Designing a minibinder against ubiquitin-related modifier 1 homolog

The target is ubiquitin-related modifier 1 homolog from Haematococcus lacustris.

Target sequence: MVGMGRTTGTSGSAMRLKLELSGGLELLFGNKKVHELELGQRTSDAASGSGGEWTLGDLIPWVRDNLLTERPELFTKGNTVRPGILVLLNDCDWELSGMLDSVLHDGDVVTFISTLHGG

Starting binder, the first reference: MDERAIAFIAYLRDLIKEYVEKLRDGKRDEKLLRRAKSVFRYLKRRFPDVDLNELFKEIYEELGDENVIDLYEILLNDQ

In silico complex, binder last:
């Protein structure tokens, strides 16, 4: 049973992602380390070939708003992750794929790694 | 030392030990290796004062397994 795994998109086919939490960050998500998500295609008014794509910059606020059970300030700062959280896309540092601009595809694995200690 | 550096060092240590343990069982876990590479690169970038050589020396002394040395060479050569 996937908790918040149903898509919330506006139209189009679902995109399946696996979200992994490690380092203690899973405590903010009810101690669930793996979330299998189905996300609806994002539609823009431009309705072009690039419309409806998810990026990490779209995913991070969605995760904050739909999957966190507590303490959102420990996961996000502004529109990105809190400083010190390591973000991986398919086990590679997101810096290599464009950080917030990284485009997500069906079957991708996104990992957030951080400890909650330090505060 | 930054508390966050300590946490990521501990995380990397656990990844290395798990990967080396799987190698003893004849299993090459490519996912663990990719993750270890990413965490290693992150530590180097984010916390340049961390002594990664000492970390791997400690793990080698604990495990007594030459695969720790081999892994360190792989990680050092990863860009």
């Amino acid at each position: 049973m996937v908790g918040m795994g149903r898509t919330t998109g506006t139209s189009g086919s679902a995109m399946r992602l696996k979200l992994e939490l490690s380092g203690g960050l899973e405590l903010l998500f009810g101690n669930k380390k793996v979330h299998e998500l189905e996300l609806g295609q994002r539609t823009s008014d431009a309705a072009s070939g690039s419309g409806g794509e998810w990026t990490l910059g779209d995913l991070i606020p969605w995760v904050r708003d739909n999957l966190l059970t507590e303490r959102p300030e420990l996961f996000t700062k502004g529109n990105t992750v809190r400083p010190g959280i390591l973000v991986l896309l398919n086990d590679c540092d997101w810096e290599l794929s464009g950080m917030l601009d990284s485009v997500l595809h069906d079957g991708d694995v996104v990992t957030f790694i951080s400890t909650l200690h330090g505060g | 030392m930054d508390e966050r550096a300590i946490a990521f060092i501990a995380y990397l240590r656990d990844l290395i030990k798990e990967y080396v343990e799987k190698l003893r069982d004849g299993k090459r876990d490519e996912k663990l290796l990719r993750r270890a590479k990413s965490v290693f690169r992150y530590l180097k970038r984010r916390f340049p004062d961390v002594d990664l050589n000492e970390l791997f020396k400690e793990i080698y002394e604990e495990l007594g397994d030459e695969n720790v040395i081999d892994l360190y060479e792989i990680l050092l050569n990863d860009q």

All structures and changes in binding described here are computed predictions, not measurements.

1. What do A7G, R34E and Y42R do together? They are predicted to weaken binding greatly. In the reference, the binder's Ala7 (helix 1) rests on the target's Thr115, while on helix 2 its Arg34 forms a salt bridge with target Asp91 and its Tyr42 lies against target Leu86. The new design has no reliable pose. Glutamate facing aspartate plausibly repels, but the three changes cannot be separated.

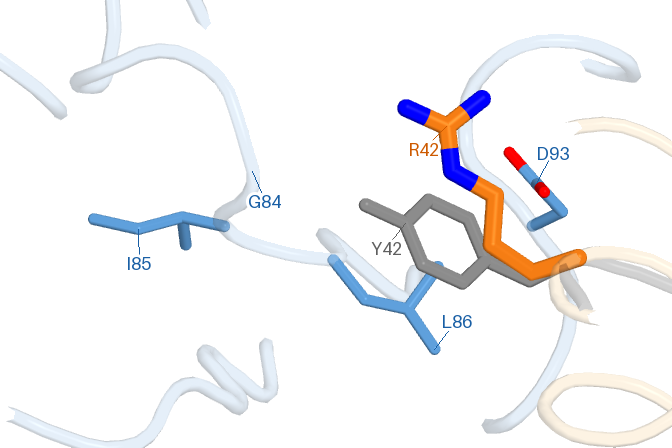
Y42R is overlaid on the earlier pose near target Gly84, Leu86 and Asp93, with the old side chain gray, the new one orange and target residues blue. Only one of the repeated predictions is pictured each time, with dashes for its possible hydrogen bonds; the text goes by what most predictions agree on, which may be fewer bonds.

2. How does a design with R4Y and K31R fare? It comes out ahead in the prediction and becomes the reference. On helix 1, the binder's Arg4 only grazes target Pro83 and Gly84, whereas Tyr4 hydrogen-bonds to target Arg82 and packs against Gly84, Thr115 and His117. On helix 2, Lys31 hardly reaches the target's Glu20 and Asp91, but the longer Arg31 forms salt bridges with both. Either change could account for the gain.

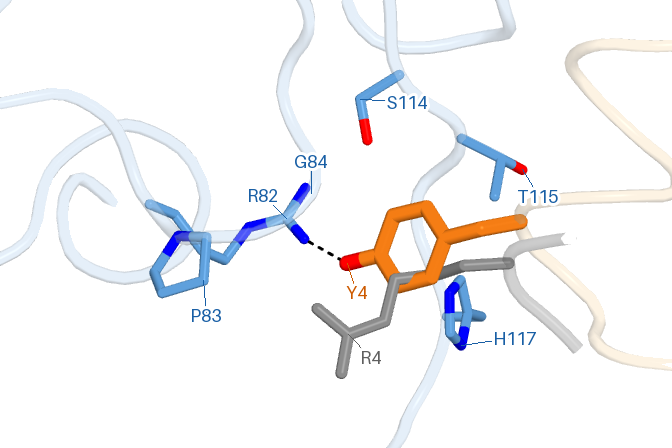
R4Y is shown with target Arg82, Pro83, Gly84, Thr115 and His117.

3. What follows from R34Y with R35Q? Predicted binding is far weaker. Both binder arginines pair with the target's Asp91 in the reference, and Arg35 also pairs with Glu20, packs on Leu88 and hydrogen-bonds to Thr111. No convincing pose emerges with the neutral replacements. Removing this much positive charge beside an acidic patch is a possible cause.

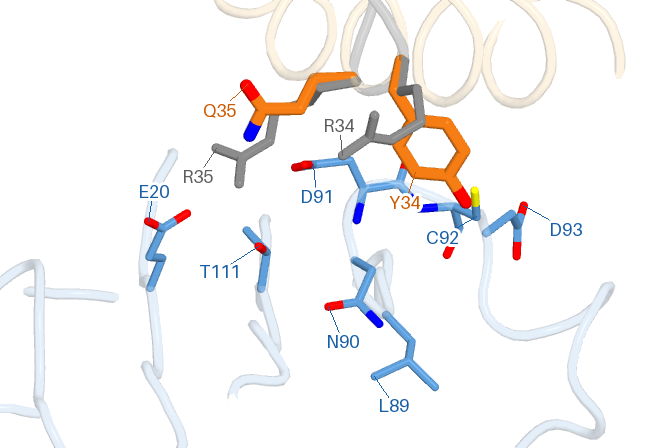
R34Y and R35Q are overlaid on the earlier pose near target Glu20, Asp91 and Thr111.

4. And Y4H combined with R31Y? This design falls far behind in the prediction, with an uncertain placement on the target. Histidine is smaller than the binder's Tyr4 and may not span the target's Arg82, Gly84 and Thr115. Tyrosine at binder position 31 cannot form salt bridges with target Glu20 and Asp91.

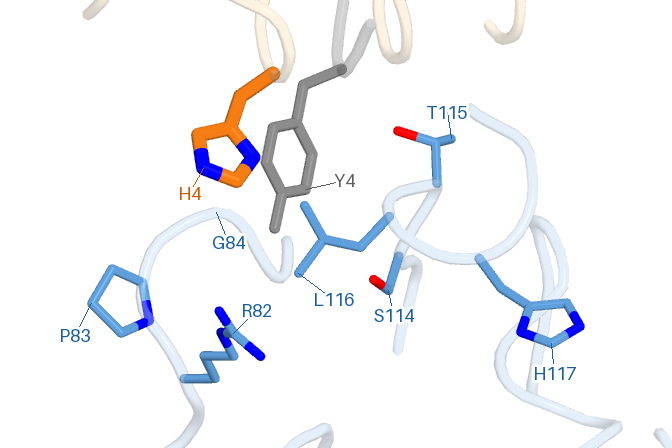
Y4H is shown with target Arg82, Gly84, Thr115 and His117.

5. What is the effect of E3D and Y11K, both on helix 1? The pair is predicted to weaken binding sharply. In the reference, the binder's Glu3 hydrogen-bonds to target His117, and its Tyr11 covers target Ser22 and Ile113. The altered binder has no dependable pose. Aspartate has less reach, and a charged lysine is probably a poor substitute for a ring lying on isoleucine.

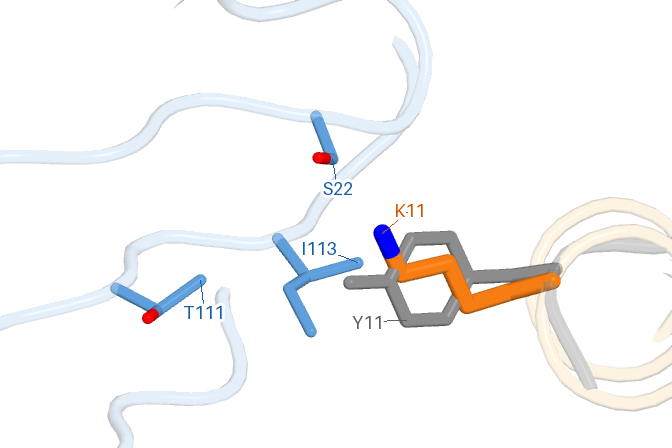
Y11K is overlaid on the earlier pose beside target Ser22, Thr111 and Ile113.

6. Where do Y4F, A7E and R35N leave the binder? It comes out behind in the prediction. Its Phe4 lacks the hydroxyl for bonding to target Arg82, Glu7 brings bulk and charge next to target Thr115, and Asn35 cannot form salt bridges with target Glu20 and Asp91. Without a trustworthy pose, these remain only candidate explanations.

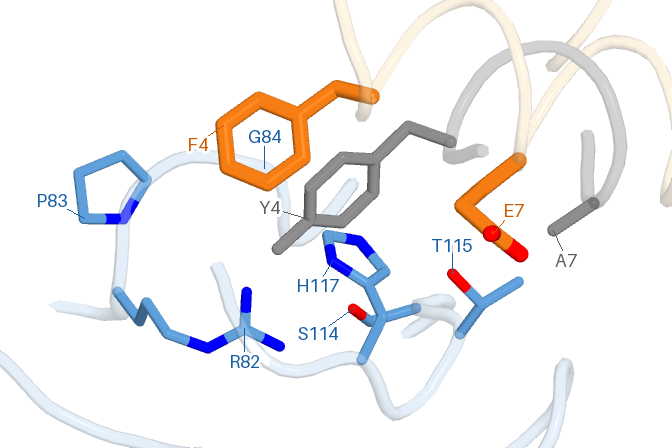
Y4F and A7E are shown with target Arg82, Gly84, Thr115 and His117.

7. How do R35Y and S38T on helix 2 compare with the reference? They put the design far behind in the prediction. The binder's Arg35 lies across target Leu88 in the reference, and its small Ser38 hydrogen-bonds to the backbone of target Asp91. A rigid ring and a branched threonine may crowd this area, though no firm pose is available to show it.

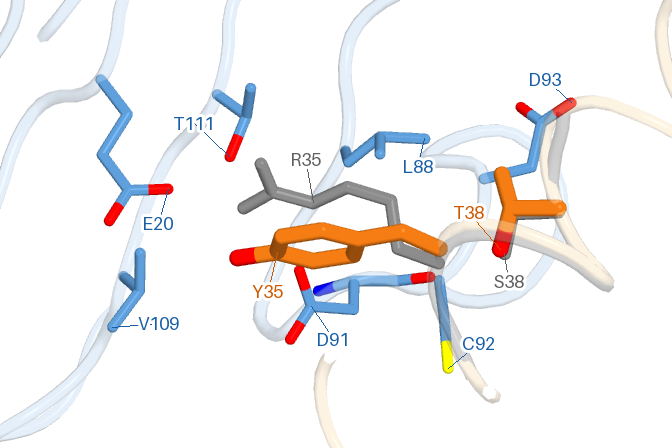
R35Y and S38T are overlaid on the earlier pose near target Glu20, Leu88 and Asp91.

8. What happens with A7G, R46H and N77A? The set is predicted to strengthen binding, and the reference now includes all three. The binder's Gly7 only brushes target Thr115, and its Phe8 now packs there. Its Tyr4 trades target Thr115 and His117 for Pro83, packing against it and bonding to its backbone. On helix 2, His46 hydrogen-bonds to target Glu95, where Arg46 merely grazes Gly84. Binder position 77, on helix 4, makes no lasting contact either way. Losing the methyl at position 7 may let helix 1 settle differently, but A7G also appears in design 1 and is never tested alone.

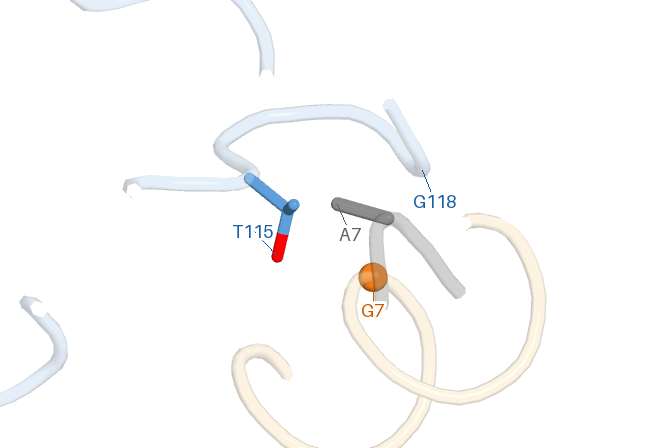
A7G is shown with target Thr115 and Gly118.

9. What comes of S38T with Y42H? A large drop in binding is predicted. The binder's Thr38 keeps the bond to the target's Asp91 backbone and adds packing on Leu88 and Asp93, while its His42 still touches target Leu86. Elsewhere, binder Tyr4 regains target Arg82, but Phe8 leaves target Thr115 and Arg41 leaves target Leu96. These mixed shifts do not readily explain so large a drop.

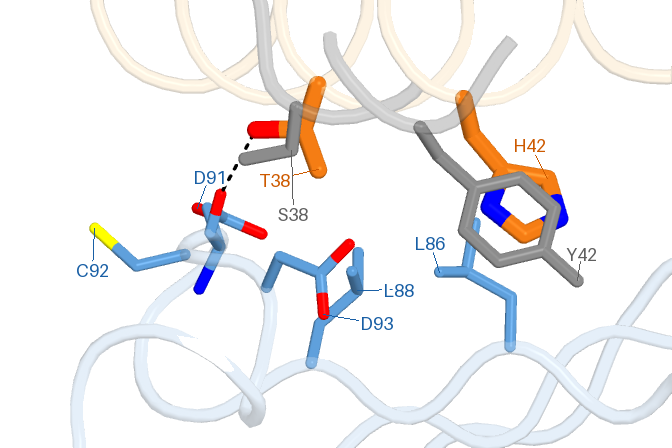
S38T and Y42H are shown with target Leu86, Leu88, Asp91 and Asp93.

10. What about E3A together with R35I? This design comes out far ahead in the prediction and takes over as the reference. Binder position 3 barely meets target Leu116 before or after. The binder's Ile35 gives up arginine's salt bridges and its bond to target Thr111, yet keeps the packing on Leu88 and Asp91. Binder Arg31 and Arg34 now pack on target Asp91, and Tyr11 reaches target Gly23. Perhaps those arginines supply enough charge, leaving position 35 better served by a compact hydrophobic group than by glutamine, asparagine or tyrosine. E3A may share the credit.

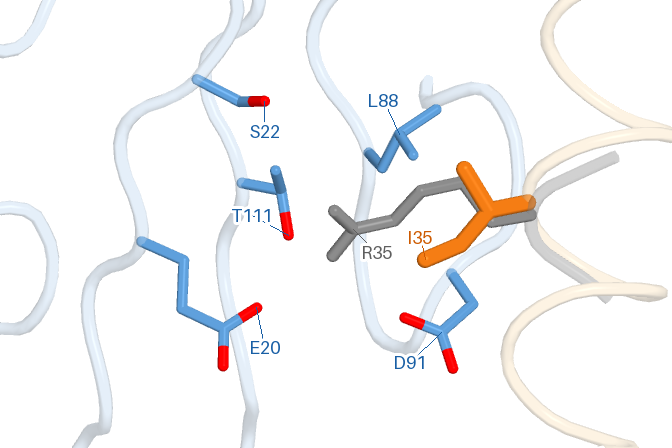
R35I is shown with target Glu20, Leu88, Asp91 and Thr111.

11. What results from pairing S38T with N67G? Binding is predicted to weaken greatly. The binder's Thr38 retains serine's contacts and adds target Asp93, but binder Arg41 again loses target Leu96, and Tyr11 loses target Thr115. Position 67, on binder helix 4, has no stable target contact, although glycine could loosen that helix. Every design with S38T has fallen far behind, suggesting that the extra methyl disturbs the fit.

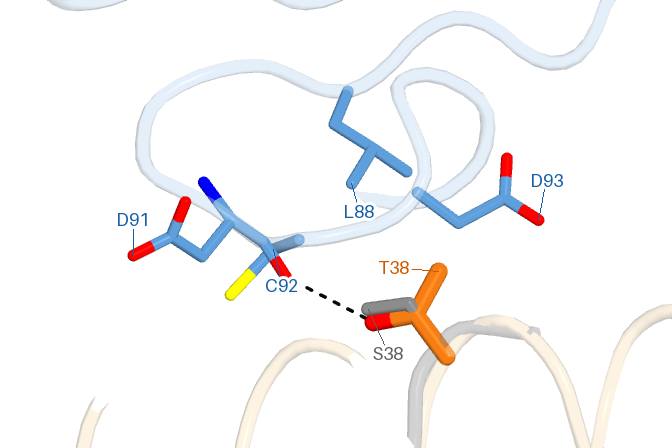
S38T is shown with target Leu88, Asp91, Cys92 and Asp93.

12. How does the prediction respond to F8L and Y42H? It stays about level, and the reference is kept. The binder's Phe8 packs on target Leu86 and Ile113 and makes a backbone hydrogen bond to Thr115, whereas Leu8 only packs on Thr115. Binder His42 holds on to target Leu86 and adds a hydrogen bond to Asp93, which may offset the loss. Its tolerance here casts more suspicion on S38T in design 9.

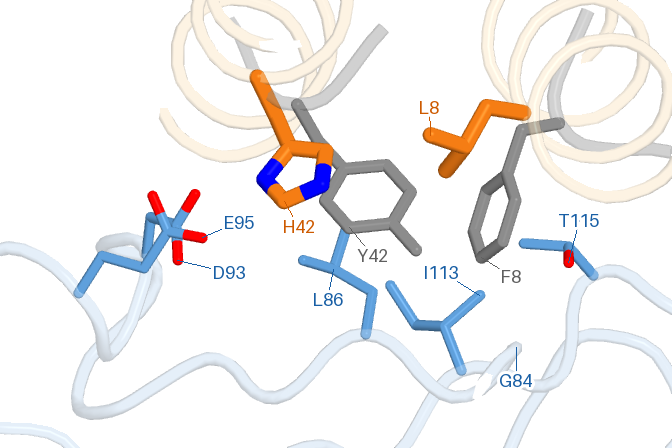
F8L and Y42H are shown with target Leu86, Asp93, Ile113 and Thr115.

13. What if F8L is paired with N53R? The design lands far behind in the prediction. The binder's Leu8 scarcely reaches target Ile113, while its Tyr4 loses target Leu116 and its Tyr11 loses target Thr115. Position 53, on binder helix 3, makes no steady contact before or after. Leucine seems to fill the ring's place poorly, this time without His42 to compensate, though an indirect effect of Arg53 is possible.

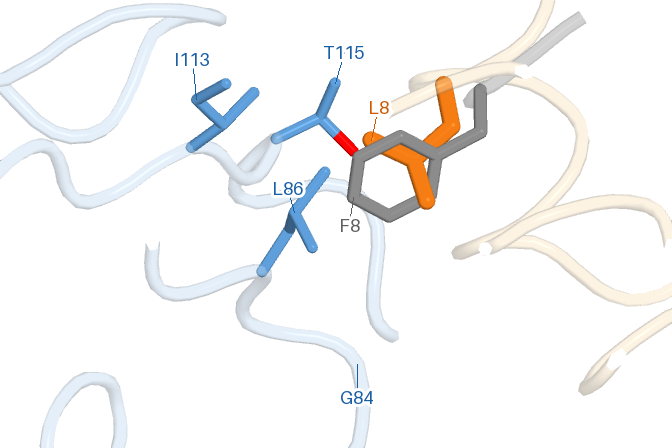
F8L is shown with target Leu86, Ile113 and Thr115.

14. What do G7L, I35V and Y42W bring? Together they are predicted to weaken binding substantially. The binder's Leu7 packs on target Thr115, but its neighbors Tyr4 and Tyr11 lose target Leu116 and Thr115, respectively. The shorter Val35 no longer reaches target Leu88. Binder Trp42 stays on target Leu86, while His46 loses its bond to target Glu95. Both crowding at position 7 and underfilling at position 35 could contribute.

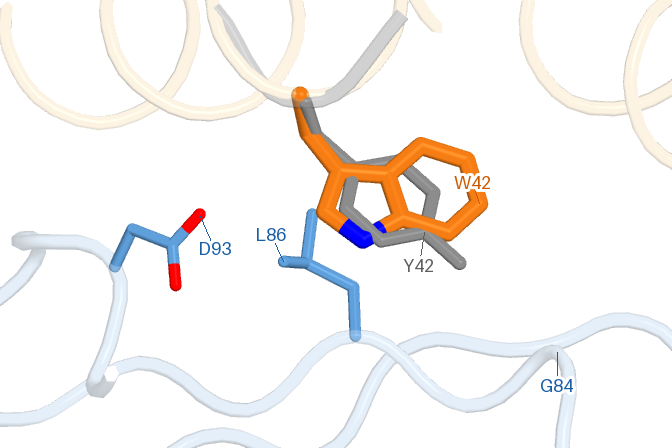
Y42W is shown with target Gly84, Leu86 and Asp93.

15. How do G7Q and R45K turn out? They come out far behind in the prediction. On helix 2, the binder's Lys45 preserves arginine's salt bridge with target Glu95, although Arg41 loses target Leu96. Binder Gln7 packs on target Thr115, and Tyr4 and Tyr11 lose the same contacts as with Leu7. The repetition suggests that a large side chain here props helix 1 away from the target.

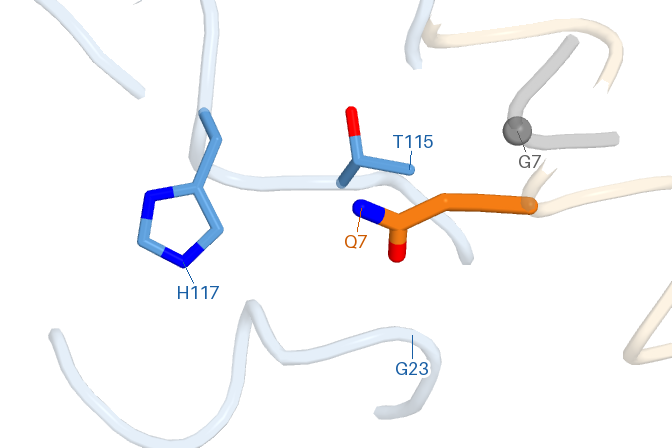
G7Q is shown with target Gly23, Thr115 and His117.

16. What is the effect of A3L, G7L and R45K? Much weaker binding is predicted. The reference's Ala3 and Gly7 only skim the target's Leu116 and Thr115, and its Arg45 pairs with target Glu95. The new design has no well-defined pose. Two leucines may be too bulky for this end of helix 1, though a cost from Lys45 cannot be excluded.

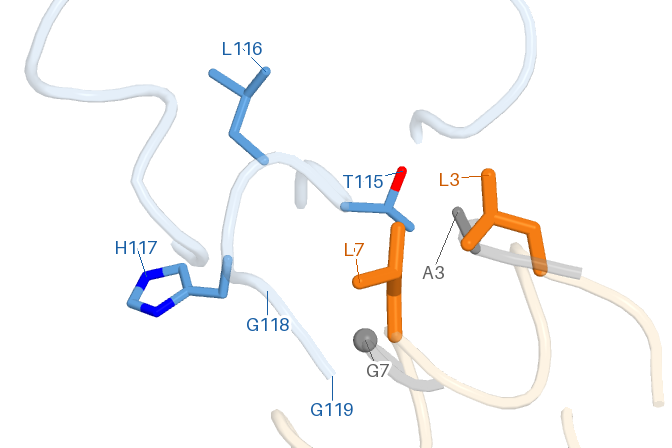
G7L and A3L are shown with target Thr115, Leu116, His117 and Gly118.

The best overall is design 10, which comes out far ahead of the start in the prediction and has a confidently modelled interface. It carries E3A, R4Y, A7G, K31R, R35I, R46H and N77A.

Final sequence: MDAYAIGFIAYLRDLIKEYVEKLRDGKRDERLLRIAKSVFRYLKRHFPDVDLNELFKEIYEELGDENVIDLYEILLADQ

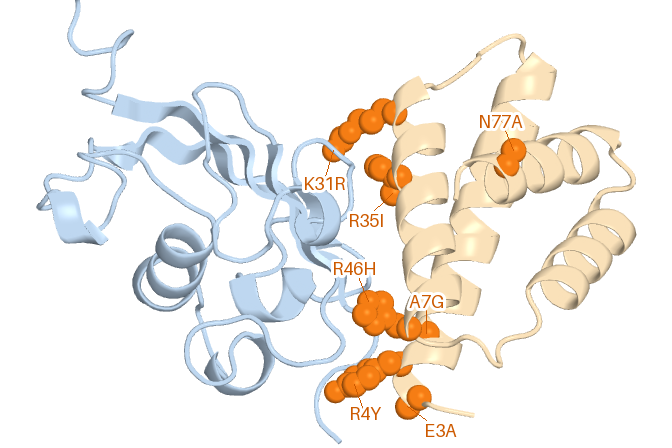
The final complex is shown with the target pale blue, the binder pale orange and the side chains that differ from the start as orange spheres.

On binder helix 1, the predictions favor aromatic rings with small neighbors. Tyr4 sits on the target's Pro83, Gly84 and Leu116, Phe8 on its Leu86 and Ile113, and Tyr11 on its Ser22, Gly23, Ile113 and Thr115. The best design has alanine at position 3 and glycine at position 7.

On helix 2, they favor positive and polar groups around a hydrophobic center. Binder Arg31 and Arg34 meet the target's Glu20 and Asp91 patch, Arg41 meets its Asp93, and Arg45 and His46 meet its Glu95. Between them, binder Ile35 packs on target Leu88, a small Ser38 bonds to the target's Asp91 backbone, and Tyr42 covers target Leu86, where histidine can also be tolerated.

Since changes always come in groups, the warnings are inferences. The predictions argue against large side chains at binder position 7, threonine at 38, loss of positive charge at 31 or 34, lysine at 11 and, less consistently, leucine at 8.